The target is Imm1, an immunity protein from the bacterium Kribbella. Its binding site spans several strands, their neighboring loops and part of a helix, and mixes hydrophobic side chains with charged ones.

Target sequence: MNFTARAYYLHEHDENPVEIRTSDDVRGLLDAMLTQPKDSSIVTLYVAERPKLDIGGADHELRIGVLADRKVGSVSFISGKDRHYAKGVADPDPIRYQYAGHLDLFPADSLVELDVLLTVAADFLASGAERLPQGAQWSPWPTEPLDEDEGGWF

The starting design is a 65-residue minibinder: MVEVLDAEVYRVRVFRSGRIEVLVRTLDDRLIVLMINGKLVRRRPDEILIRADEGREILIRIRRR

All structures and shifts in binding described here come from computation, not experiment. Each variant is made from, and compared with, the best design so far, called the reference. Changes are always in the binder.

## Variant 1: Tyr10→Phe, Arg11→Asp, Arg65→Ala

Arg11 forms a salt bridge with target Glu61 but lies near the like charges of target Arg63 and Arg83. Tyr10 grazes target Trp153 and Phe154, and Arg65 has no lasting contact. Predicted binding is about the same, and the reference stays. Asp11 loses the bridge and sits near target Asp104, so relief from positive neighbors may offset these costs.

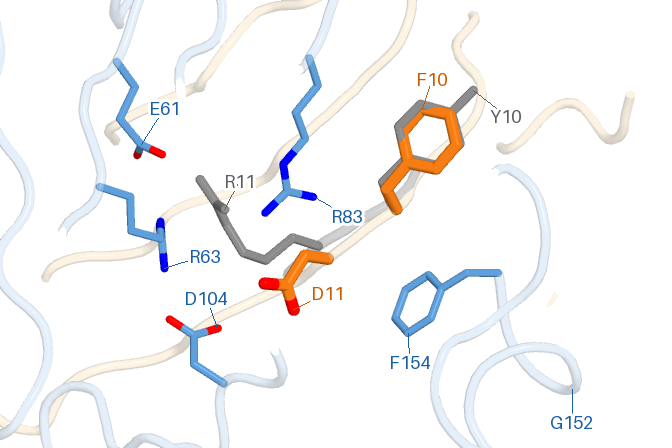
Arg11→Asp and Tyr10→Phe near target Glu61, Arg63, Asp104 and Phe154, with old side chains gray, new ones orange and target residues blue. Throughout, dashed lines are the polar contacts of just the one model drawn; the text counts only contacts that most of the models share.

## Variant 2: Tyr10→Asn, Val33→Ala, Arg65→Asp

Val33, in the third strand, rests against target Tyr46 and Glu61 and pairs its backbone with target Ala58; the other two residues make little or no contact. The variant is predicted to bind far worse. No reliable complex emerges. Lost packing at position 33 is a plausible cause, though that change is not isolated.

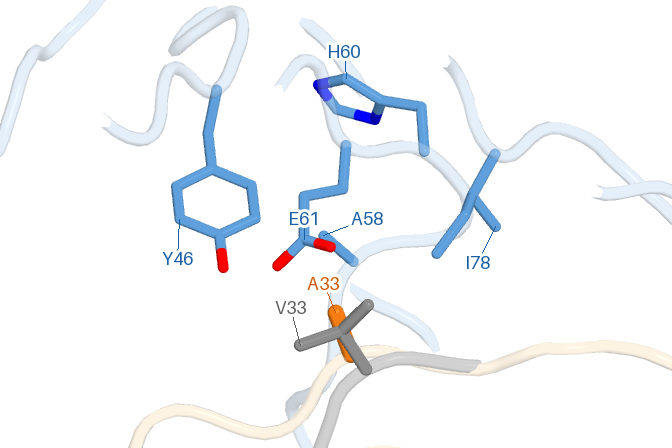
Val33→Ala near target Tyr46, Ala58 and Glu61.

## Variant 3: Leu31→His

Leu31, also in the third strand, touches target Ile78, Lys81, Asp82 and Arg83 and shares a backbone hydrogen bond with target Gly80. The change is expected to enhance affinity, and this variant becomes the reference. His31 keeps all these contacts except the one with Asp82, and adds a hydrogen bond to the Gly80 backbone. Its ring probably suits this polar edge because it can both pack and hydrogen-bond.

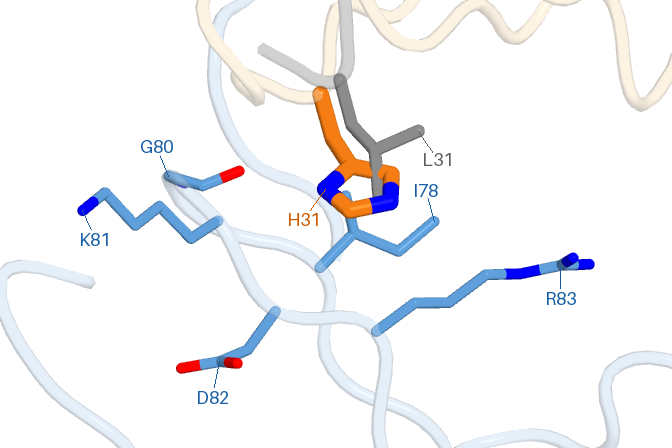
Leu31→His near target Ile78, Gly80 and Lys81.

## Variant 4: Glu21→Asp, His31→Leu, Val33→Thr

Glu21, in the second strand, forms a salt bridge with target Arg63, while His31 bonds to target Gly80 and Val33 meets target Tyr46. Predicted binding is much weaker, with no dependable placement of the binder. A shorter acid, a lost hydrogen bond and a hydroxyl at a packing position could each contribute.

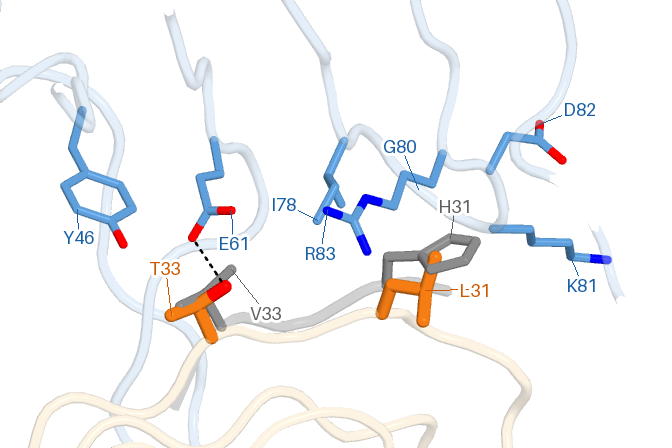
His31→Leu and Val33→Thr near target Tyr46, Glu61, Ile78 and Gly80.

## Variant 5: Arg56→Met

Arg56, in the fifth strand, hydrogen-bonds to the backbone of target Ile55. This single change is predicted to weaken binding greatly. The modelled complex is too uncertain to show new contacts, but the methionine side chain cannot donate that bond, which suggests that it matters.

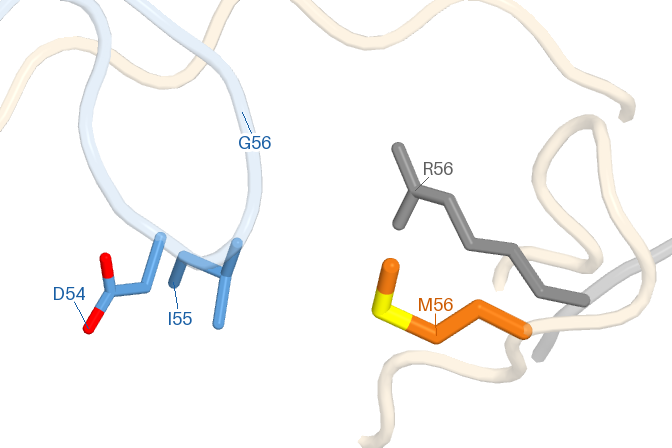
Arg56→Met near target Asp54, Ile55 and Gly56.

## Variant 6: His31→Gln

His31 lies against target Ile78, Lys81 and Arg83 and bonds to target Gly80. Glutamine is expected to reduce affinity sharply. Backbone pairing survives, but the side chain now bonds to the backbone of target Asp82 and leaves Lys81. Both leucine and histidine touch Lys81, so polarity without that packing appears insufficient.

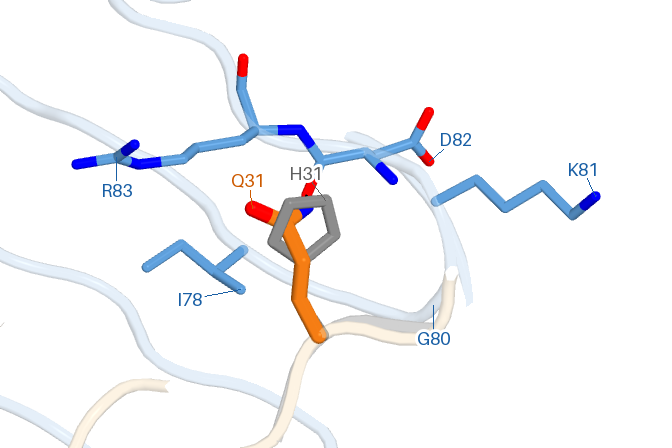
His31→Gln near target Gly80, Lys81 and Asp82.

## Variant 7: Val33→Ile

Val33 contacts target Tyr46 and Glu61 and pairs with target Ala58. The variant is predicted to bind better and becomes the reference, retaining His31. Ile33 preserves the pairing and meets target His60 and Glu61. Its extra carbon probably fills the space more fully, although the salt bridge from binder Glu21 to target Arg63 is among the contacts lost.

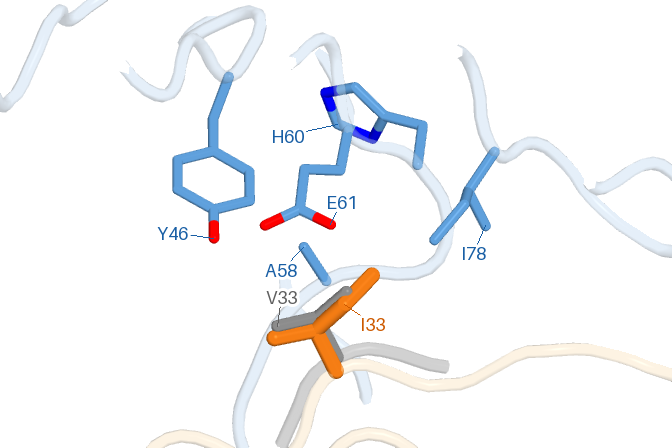
Val33→Ile near target Tyr46, Ala58, His60 and Glu61.

## Variant 8: Ile62→Met

Ile62, in the fifth strand, rests on target Phe154. Predicted binding is weaker. Met62 meets target Trp153 instead, and binder Met35 loses a backbone hydrogen bond to target Gly56. The branched, less flexible isoleucine may hold this region in place better.

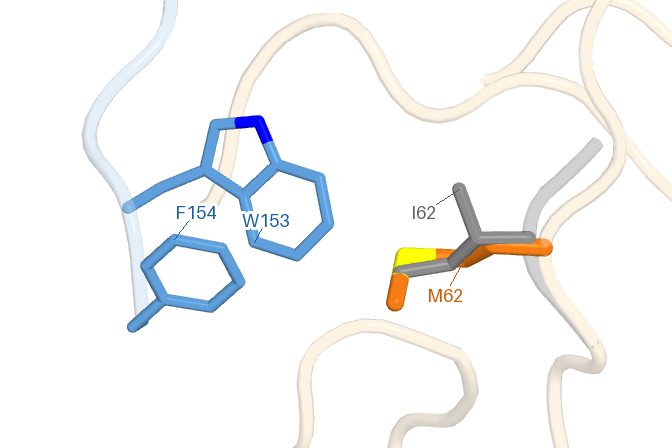
Ile62→Met near target Trp153 and Phe154.

## Variant 9: Arg56→Gln

Arg56 still bonds to the backbone of target Ile55 in the reference. The change is predicted to weaken binding. Gln56 makes no persistent target contact. Taken with methionine, this suggests that the position needs both a hydrogen-bond donor and long reach, or perhaps the positive charge.

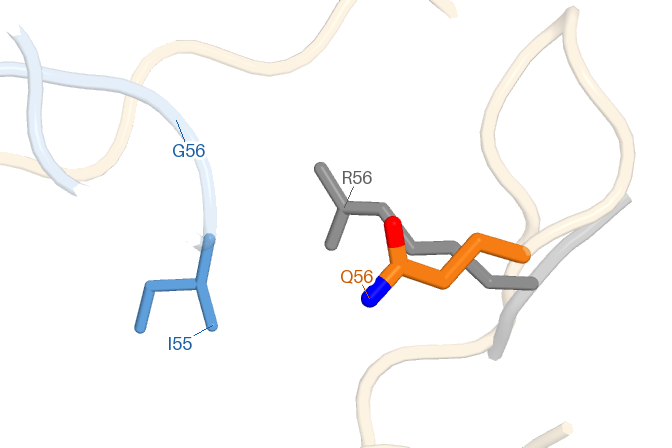
Arg56→Gln near target Ile55 and Gly56.

## Variant 10: Tyr10→Ile, Ile33→Phe, Leu34→Tyr

In this reference, Tyr10 touches target Arg83, Ile33 meets target His60 and Glu61, and Leu34 contacts target Ile55. The variant is predicted to bind far worse. Its position on the target is unresolved. Two new aromatic rings may crowd the third strand, but no single change can be blamed.

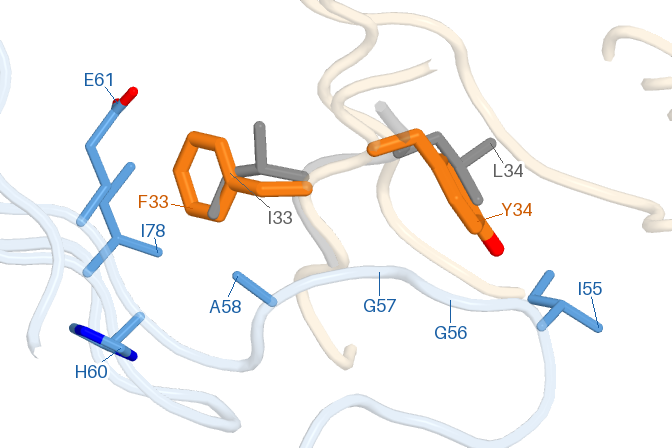
Ile33→Phe and Leu34→Tyr near target Ile55, Ala58, His60 and Glu61.

## Variant 11: Tyr10→Glu, Arg16→Pro, Arg43→Glu

The three original residues lie against target Arg83, His11 and Trp153, respectively. Together the changes are expected to reduce affinity. Glu10 gains a salt bridge with Arg83 and Pro16 still touches His11, but Glu43 loses contact. The new bridge apparently cannot make up for lost packing or a more constrained loop.

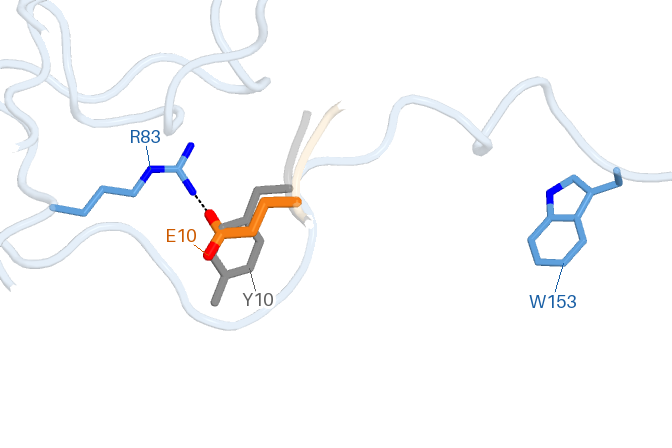
Tyr10→Glu near target Arg83 and Trp153.

## Variant 12: Arg11→Gln

Arg11, in the first strand, bridges to target Glu61 while pressing against the positive target Arg63. Predicted binding is essentially unchanged, so arginine stays. Gln11 hydrogen-bonds to target Arg63 and Asp104. Neutral bonds seem about as useful here as a salt bridge accompanied by repulsion.

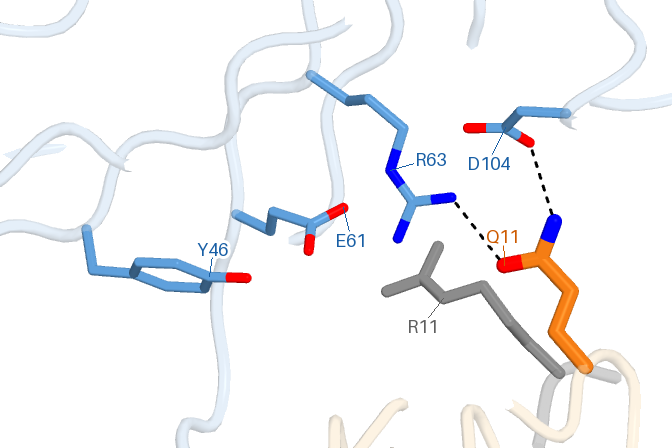
Arg11→Gln near target Glu61, Arg63 and Asp104.

## Variant 13: Glu3→Thr, Arg13→Leu, Val14→Glu

In the first strand, Glu3 brushes target Ile55, and the Val14 backbone bonds to target His102. Arg13 touches His102, bonds to the backbone of target Leu103 and bridges to target Asp104, but lies near target Arg63. The combination is predicted to strengthen binding, and all three changes enter the reference.

Thr3 settles against Ile55, Leu13 meets target Tyr99 and His102, and Glu14 keeps the backbone bond. Binder Glu21 regains its bridge to Arg63. Better packing and less repulsion are likely reasons, though the share of each change is unknown.

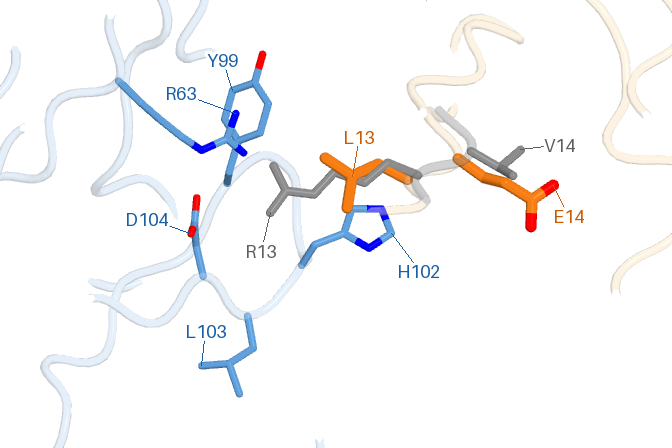
Arg13→Leu and Val14→Glu near target Arg63, Tyr99, His102 and Asp104.

## Variant 14: Val12→Ala, His31→Leu, Asp46→Glu

Val12 touches target Phe154, His31 bonds to target Gly80, and the loop residue Asp46 has no stable target partner. The variant is predicted to bind worse. Ala12 still reaches Phe154 and Glu46 stays unengaged, while Leu31 lacks the extra bond to Gly80. That loss fits the earlier preference for histidine, though the other changes may contribute.

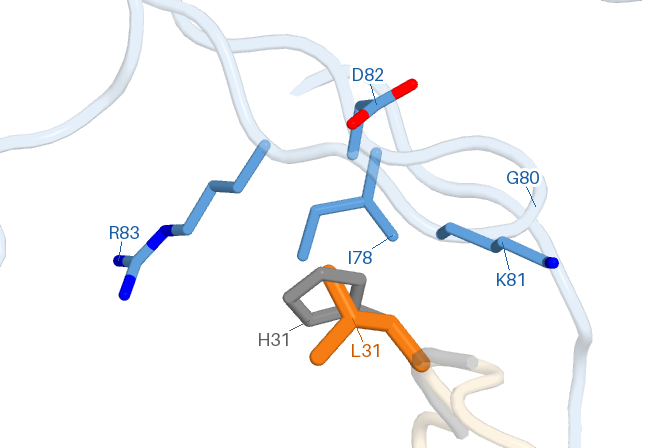
His31→Leu near target Ile78, Gly80 and Lys81.

## Variant 15: Asp28→Glu, Asp29→Glu, Arg64→Gln

Asp29 rests against target Lys81, which Asp28 only grazes, and Arg64 brushes target Phe154. Expected affinity is much the same, and the reference stands. The glutamates reproduce the aspartates' contacts, and Gln64 has no lasting one. These peripheral acids probably tolerate the extra length.

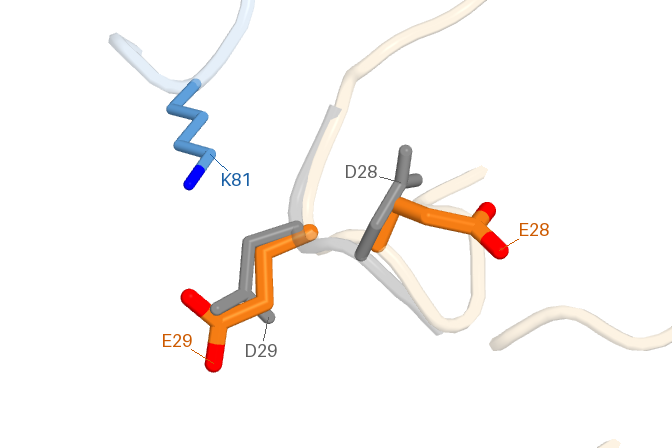
Asp29→Glu and Asp28→Glu near target Lys81.

## Variant 16: Ile48→Arg

Ile48, in the fourth strand, has no sustained contact with the target. Predicted binding is far weaker with arginine. Arg48 gains contact with target Trp153, which does not explain the result. Isoleucine may instead support the binder's own fold.

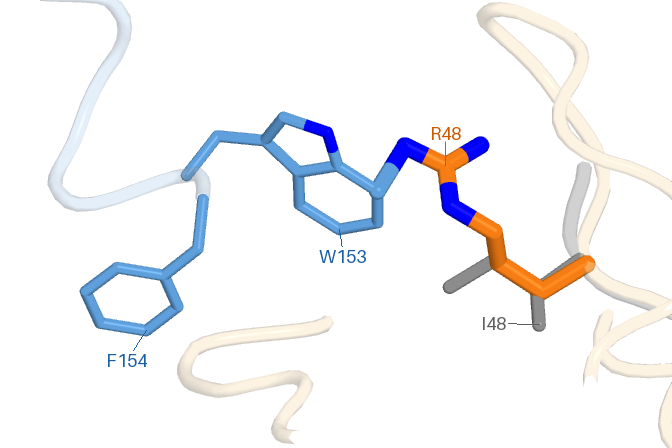
Ile48→Arg near target Trp153 and Phe154.

## What the target asks of a binder

The best design is variant 13, which carries Glu3→Thr, Arg13→Leu, Val14→Glu, Leu31→His and Val33→Ile. It is predicted to bind far better than the start, with a confidently modelled interface.

Final sequence: MVTVLDAEVYRVLEFRSGRIEVLVRTLDDRHIILMINGKLVRRRPDEILIRADEGREILIRIRRR

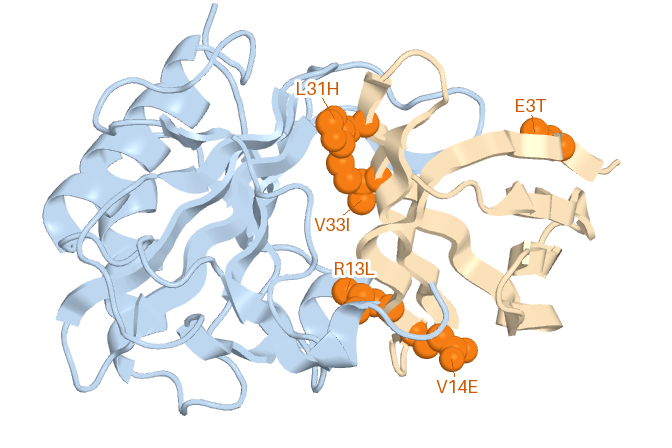
The final complex, with the target pale blue, the binder pale orange and side chains that differ from the start as orange spheres.

The predictions favor a binder whose third strand pairs with the backbone of target Ala58 and Gly80. Among the residues tried, binder position 31 does best with histidine, which combines packing with a hydrogen bond, and position 33 with the branched, hydrophobic isoleucine. Position 56 favors arginine, which reaches the backbone of target Ile55. Leucine at 13, against target Tyr99 and His102, is favored in combination with binder Thr3 and Glu14. Position 11 accepts other polar side chains, and positions 28 and 29 accept either acid.

The predictions argue against glutamine at 31, methionine or glutamine at 56, and methionine at 62. Small, polar or aromatic residues at 33 are also suspect, although they appear only alongside other changes. They also favor keeping isoleucine over arginine at 48, even though that isoleucine lies outside the interface.